The target is a SLAP domain-containing protein from Facklamia, and the sequence below may be only one domain of it.

Target sequence: MALQLVSKRLNIKEPNDPAASFVIERLLVPDAIEQISFAFIPYQEAYVIDSFIVYDSNYNVRVDIQNICGSRKIILSRDKLASSTGTRVGPIPAGEWIVVFKLALPKPNWEWLIEYEVQAQPLITSQMSQ

Starting nanobody, numbered sequentially along the chain: QVQLVESGGGLVQAGGSLRLSCAASESSPRIKTMGWFRQAPGPEREFVATIRLSDGSTYYRNSVKGRFTISRDNAKNTVYLQMNNMKPEDTAVYYCAAGSWNIFDIPEMVDYWGQGTQVTVSS

The structures, contacts and changes in binding described here are all a computational model's predictions; none of them was observed in an experiment.

The first round tried S100D, near the start of the binder's CDR3. The mutant was a far poorer predicted binder, and the template stayed as it was. In the template, Ser100 made two hydrogen bonds to the target's Gln119, one through its backbone and one through its side chain. With Asp100 the model could not settle on a trustworthy pose, so no new contacts can be read. A likely reason is that Asp is larger than Ser and brings a negative charge, where a small neutral hydroxyl had been enough.

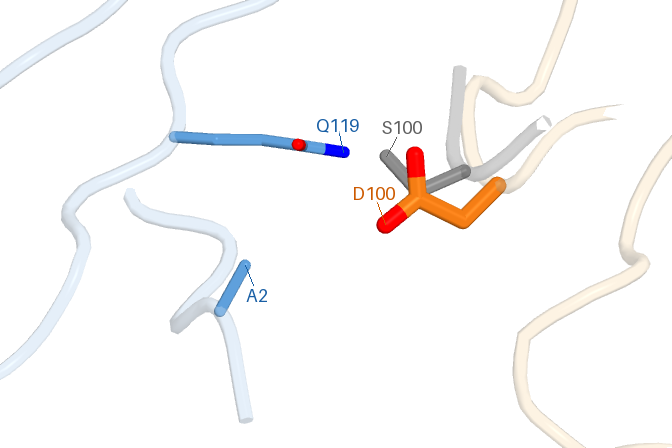
Close-up of S100D, with the old side chain in gray, the new one in orange and the target's Ala2 and Gln119 in blue. Throughout, dashed lines are the polar contacts of just the one model drawn; some don't hold up in repeat predictions, and the text doesn't count them.

The next round made two swaps in CDR3 together, N102Y and M109Y. Predicted affinity decreased sharply, and the pair was dropped. Asn102 had been well connected: its side chain hydrogen-bonded to the target's Ser7 and Glu117 and packed against Glu117, while its backbone made another hydrogen bond to Glu117. Met109 had packed on the target's Ile41. Neither Tyr could be placed reliably. Two bulky rings may have been too much for this surface, but the round cannot say which of them did the harm.

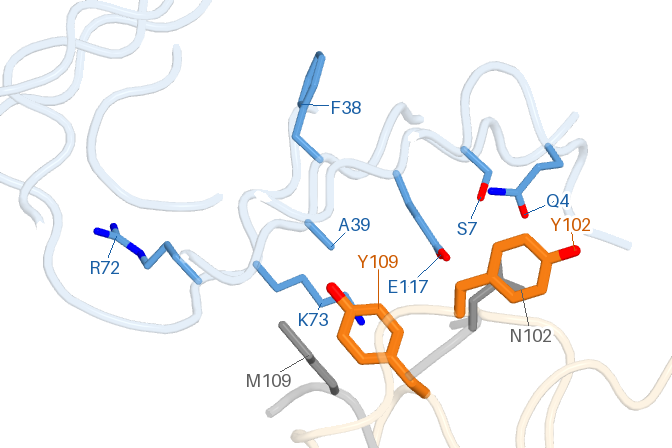
Close-up of N102Y and M109Y, with the target's Gln4, Ser7, Phe38, Ala39, Arg72, Lys73 and Glu117.

N102K then tested position 102 alone. It was less likely to bind, by the model, though the drop was plain rather than large, and Asn102 was kept. The swap traded a neutral amide for a long, positively charged side chain. With the target's Glu117 so close, a positive charge might have been expected to help. It did not, and since the model was unsure of the Lys102 pose, the contacts don't explain why.

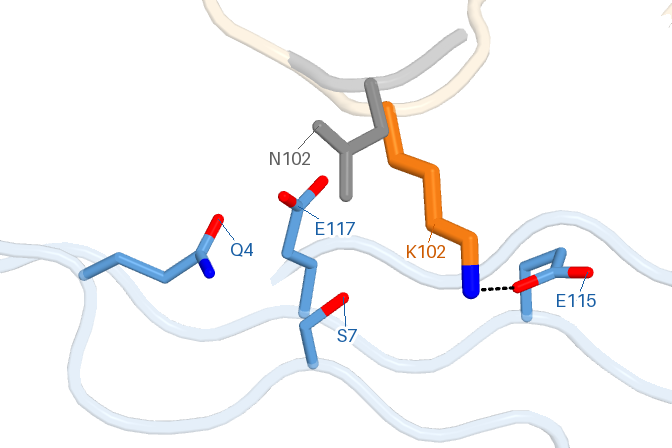
Close-up of N102K, with the target's Gln4, Ser7, Glu115 and Glu117.

The same position was next given a longer amide, N102Q. This was a far better predicted binder, and it became the new template. Gln102 kept the backbone hydrogen bond to the target's Glu117 but lost the side-chain hydrogen bonds that Asn102 had made to Ser7 and Glu117. The gain showed up next door, where the binder's Ile103 now also packed on the target's Ala39, Phe40 and Tyr116. That wider greasy contact may be what paid for the lost hydrogen bonds.

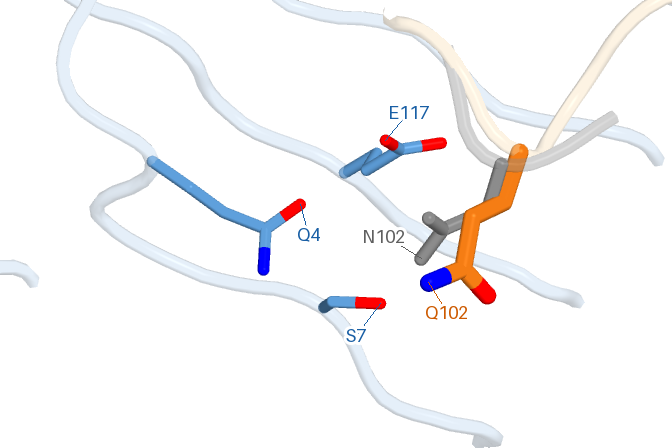
Close-up of N102Q, with the target's Gln4, Ser7 and Glu117.

On the Gln102 template, a round combined Y59M in CDR2 with I103N in CDR3. The double mutant was a poorer predicted binder, so neither swap was carried forward. Tyr59 had packed on the target's Ile41 and Tyr43. Ile103 had packed on Ala39, Phe40, Ile41, Glu115 and Tyr116, with a backbone hydrogen bond to Glu117. Met59 and Asn103 held no lasting contact with the target, and the whole binder sat differently. Replacing greasy Ile with polar Asn probably weakened the packing, but the loss of Tyr59 cannot be separated from it.

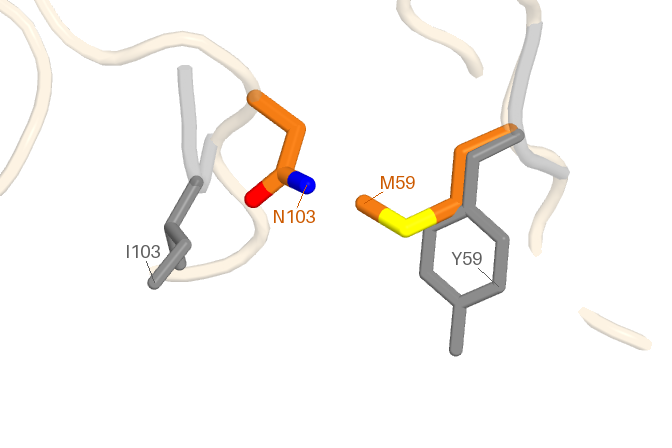
Close-up of I103N and Y59M, with the old binder laid onto the new pose and no target residue close enough to be drawn.

I103W went the other way, keeping position 103 hydrophobic but making it much larger. The model predicted a large loss, and Ile103 stayed. Ile103 already touched five target residues, from Ala39 to Tyr116, and Trp103 gave no dependable pose in their place. The broad, rigid ring system may simply not have fitted where the slimmer Ile did.

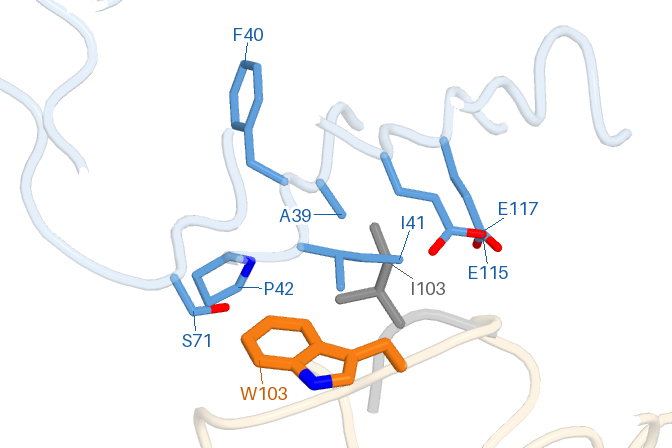
Close-up of I103W, with the target's Ala39, Phe40, Ile41, Pro42, Ser71, Glu115 and Glu117.

I103Y offered a smaller aromatic at the same spot. Predicted affinity again fell by a wide margin, and the template was unchanged. Tyr has a single ring and a hydroxyl, so it is both less bulky than Trp and more polar, yet its placement was just as uncertain. Taken with the Trp result, this suggests that a flat aromatic ring is poorly suited to position 103.

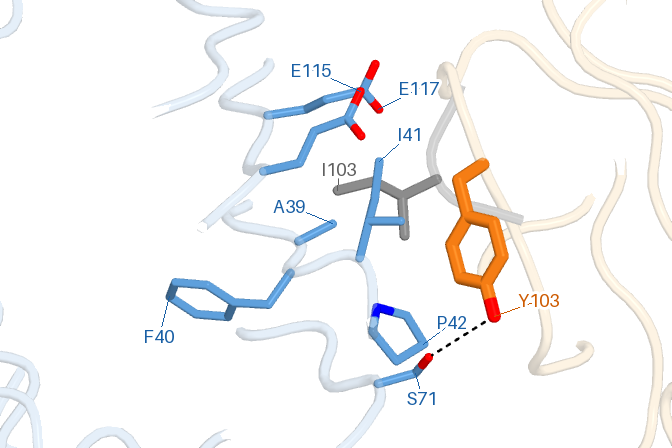
Close-up of I103Y, with the target's Ala39, Phe40, Ile41, Pro42, Ser71, Glu115 and Glu117.

S100Q returned to the residue that bonds to the target's Gln119. The result was a much poorer predicted binder, and Ser100 was retained. Gln can form hydrogen bonds and carries no charge, so the loss cannot be put down to charge alone. As with Asp100, the model had no firm pose to offer. Size is the simpler inference: both replacements were larger than Ser.

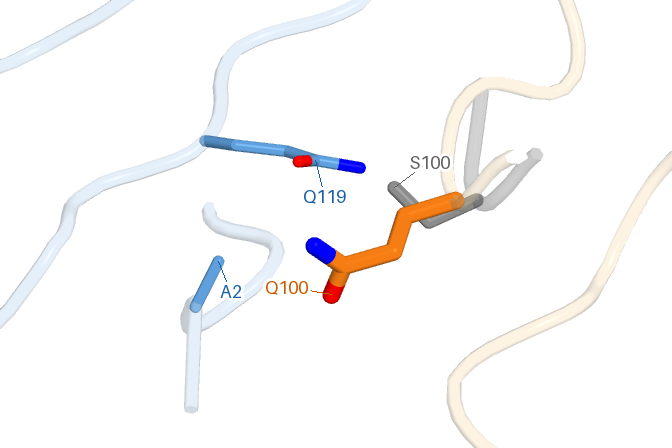
Close-up of S100Q, with the target's Ala2 and Gln119.

R52V moved to CDR2. By the model, this variant was far less likely to bind, and Arg52 remained. In the template, Arg52 formed a salt bridge with the target's Glu115, although it also sat near the target's Arg9, which carries the same charge. Val is uncharged and shorter, so it could not keep the salt bridge. Losing that attraction probably cost more than was gained by easing the crowding with Arg9, though the Val52 pose was itself doubtful.

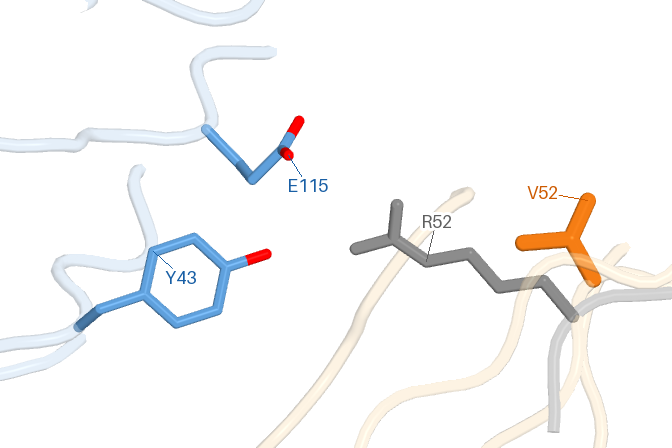
Close-up of R52V, with the target's Tyr43 and Glu115.

The next pair was R30S in CDR1 and Q102R in CDR3. Together they gave a large predicted loss, and the template kept Arg30 and Gln102. Arg30 had only grazed the target's Met1, so there was little contact to lose there. Gln102 had its backbone hydrogen bond to the target's Glu117. Neither new residue could be placed with confidence. Arg102 put a positive charge where Lys102 had also done poorly, which hints that this position prefers a neutral side chain, but the pairing leaves the cause open.

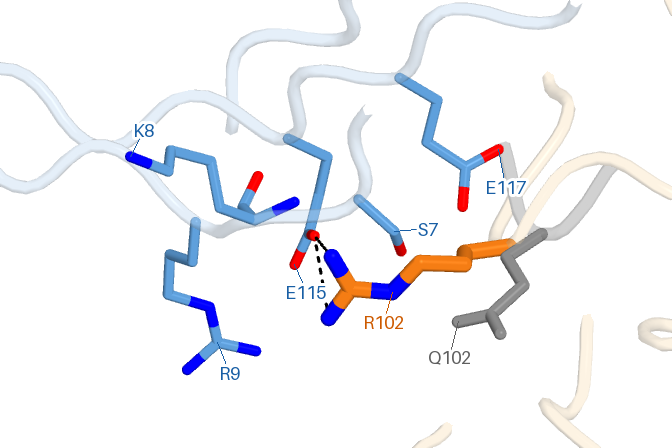
Close-up of Q102R, with the target's Ser7, Lys8, Arg9, Glu115 and Glu117.

R30S came back in another pair, this time with I103R. The double mutant was a better predicted binder, and both swaps entered the template. Ser30 had no lasting contact with the target. Arg103 gave up much of what Ile103 had: the packing on Ala39, Phe40 and Tyr116 and the backbone hydrogen bond to Glu117. In return it kept its packing on the target's Ile41 and gained a salt bridge with Glu115. Elsewhere, Met109 now packed on Ile41, while Tyr59 no longer did. The opposite charges of Arg103 and Glu115 offer a plausible reason for the gain, though this round alone cannot divide the credit between the two swaps.

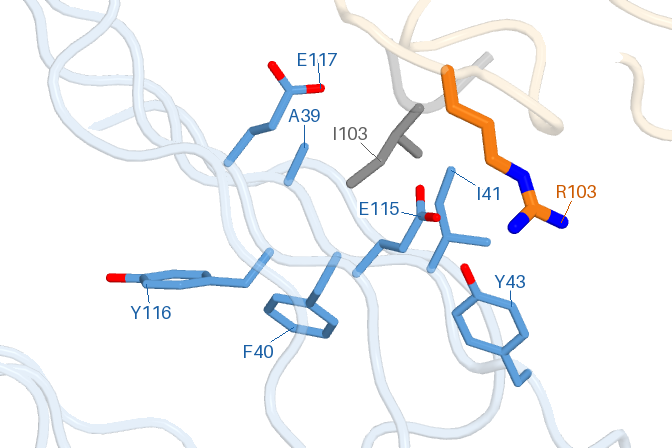
Close-up of I103R, with the target's Ala39, Phe40, Ile41, Tyr43, Glu115, Tyr116 and Glu117.

R103G then stripped the side chain from position 103. Predicted affinity decreased greatly, and Arg103 was kept. The salt bridge with the target's Glu115 disappeared, leaving Gly103 with only a faint touch on Ile41 and Pro42. Trp101 picked up packing on Ile41, and Tyr59 on Pro42, but Asp105 and Met109 both lost their packing on Ile41. Because this was a single swap, it shows that the model values the Arg103 side chain in this template, most likely for its charge and its reach.

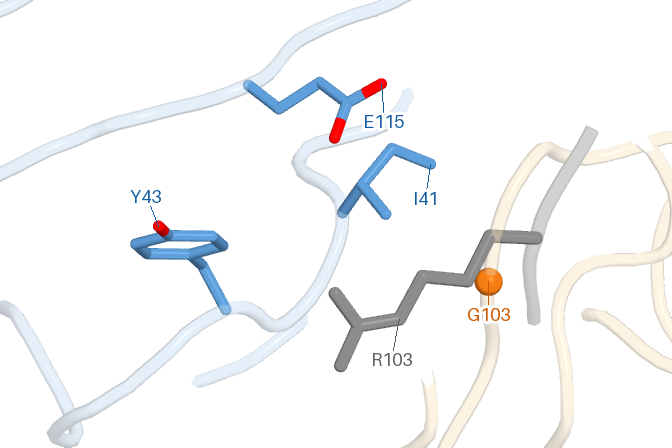
Close-up of R103G, with the target's Ile41, Tyr43 and Glu115.

M34R in CDR1 and S57R in CDR2 were tried together. Predicted binding was essentially unchanged, and the template was left alone. Neither Met34 nor Ser57 had a steady contact with the target, and neither did the Arg that replaced it. Added positive charge appears to count for little when it does not reach a partner on the target.

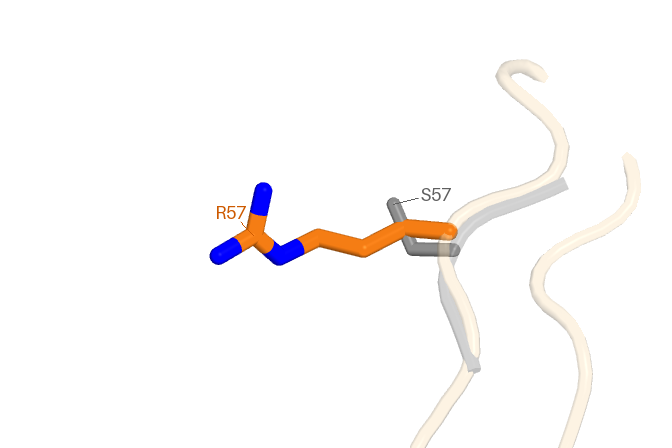
Close-up of S57R, with no target residue close enough to be drawn.

M109L exchanged one greasy CDR3 side chain for another. It was a poorer predicted binder, and Met109 stayed. Leu109 still packed on the target's Ile41 and even added Lys73, while Arg103 gained a hydrogen bond to the backbone of Pro42. Against that, Asp105 lost its packing on Ile41 and Ile106 lost its packing on Arg72. The branched shape of Leu may have disturbed its neighbors, since its own contacts did not shrink.

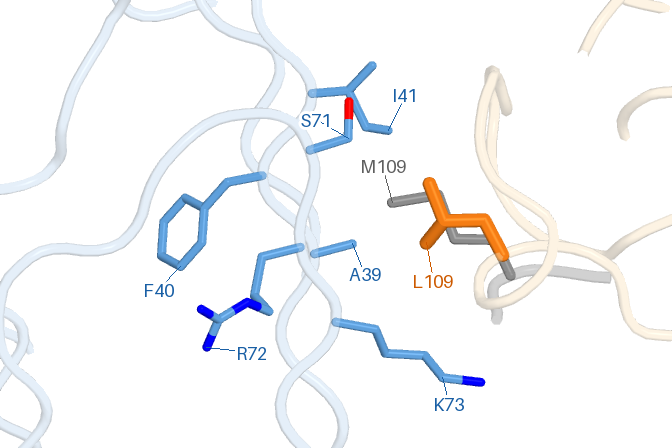
Close-up of M109L, with the target's Ala39, Phe40, Ile41, Ser71, Arg72 and Lys73.

S100A and E108L were made together in CDR3. The model predicted a large loss, and both original residues were kept. Ala100 lacks the hydroxyl that let the Ser100 side chain hydrogen-bond to the target's Gln119. Glu108 had contributed a backbone hydrogen bond to the target's Lys73, and Leu replaced its negative charge with a greasy side chain. The missing hydroxyl is a reasonable suspect, but the pose was unreliable and the two effects cannot be told apart.

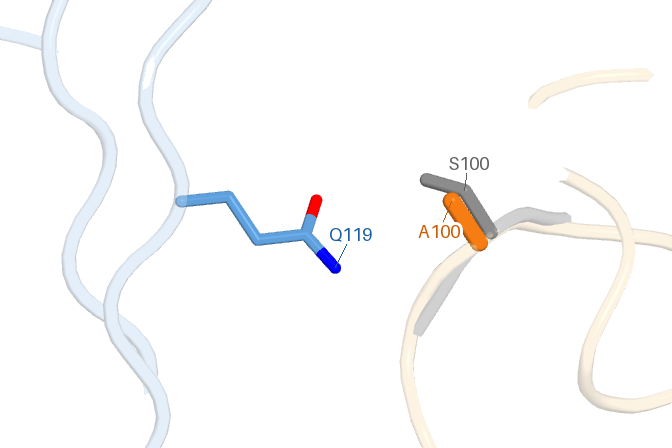
Close-up of S100A, with the target's Gln119.

R52Y in CDR2 was paired with W101Y in CDR3. This combination was a far poorer predicted binder, and the template held. Arg52 by now only brushed the target's Glu115, and Tyr52 made no steady contact at all. Trp101 had packed on the target's Ser37, Ala39, Lys73, Glu117 and Gln119. Tyr101 kept most of that packing and exchanged its packing on Ser37 for a hydrogen bond. Gln102 gained a hydrogen bond to Ser7 and Arg103 gained packing on Tyr43, but Asp105 lost Ile41. The smaller ring of Tyr may fill this site less well than Trp, yet the listed contacts do not account for so large a drop.

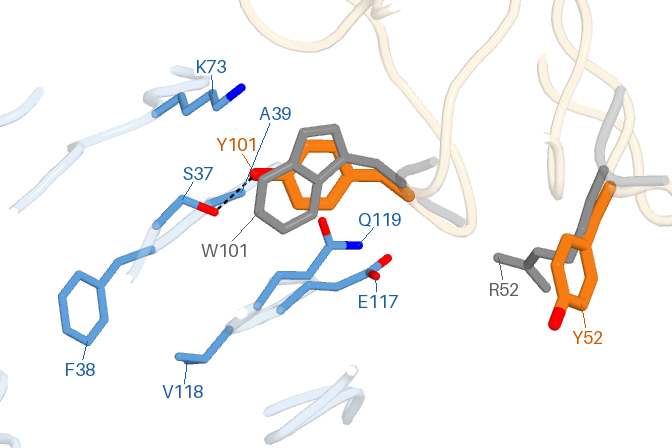
Close-up of W101Y and R52Y, with the target's Ser37, Phe38, Ala39, Lys73, Glu117, Val118 and Gln119.

The best design overall was the template that carried R30S, N102Q and I103R. It was a far better predicted binder than the starting nanobody, although its modelled interface deserves only moderate confidence.

Final design: QVQLVESGGGLVQAGGSLRLSCAASESSPSIKTMGWFRQAPGPEREFVATIRLSDGSTYYRNSVKGRFTISRDNAKNTVYLQMNNMKPEDTAVYYCAAGSWQRFDIPEMVDYWGQGTQVTVSS

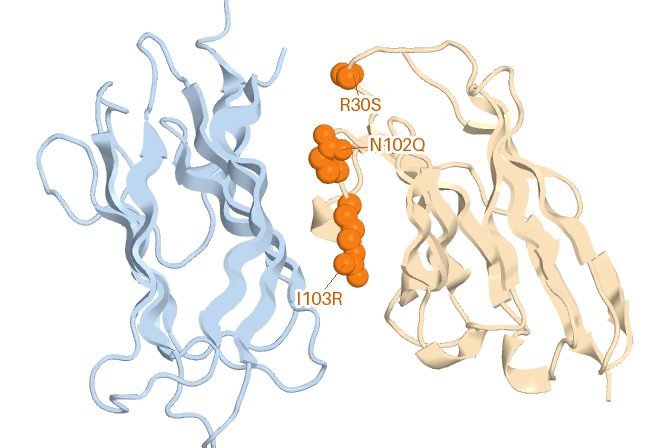
The whole final complex, with the target in pale blue, the binder in pale orange and the side chains that differ from the start as orange spheres.

What this target wants, as far as the predictions go, is a CDR3 that lies along its strands and matches each stretch with the right side chain. Position 100 favors Ser, small and able to hydrogen-bond to the target's Gln119; the larger Asp and Gln both did badly, and Ala failed in company with E108L. Position 101 carries broad packing through Trp, and Tyr looked worse there, though only alongside R52Y. Position 102 favors a neutral amide, with Gln well ahead of Asn. Lys was worse by itself, and Tyr and Arg failed in pairs.

Position 103 favors Arg, which can pair with the target's Glu115 while packing on Ile41. Ile was serviceable, but Trp, Tyr and Gly are best avoided, and Asn did poorly beside Y59M. Position 109 favors the flexible, greasy Met over Leu, and probably over Tyr. In the final model Asp105 and Ile106 also touch the target, around Ile41, Ser71 and Arg72, but neither was varied, so their best side chains remain unknown. Glu108 was changed only together with Ser100, which leaves its own role unsettled.

Outside CDR3, the predictions favor keeping Arg52, whose replacement by Val was costly before Arg103 was in place. Ser30 is acceptable, and extra Arg at positions 34 and 57 brings no clear benefit. The broader lesson is to place positive charge where it can meet Glu115, not merely anywhere near the acidic residues, and to be wary of adding bulk to a CDR3 position that already fits.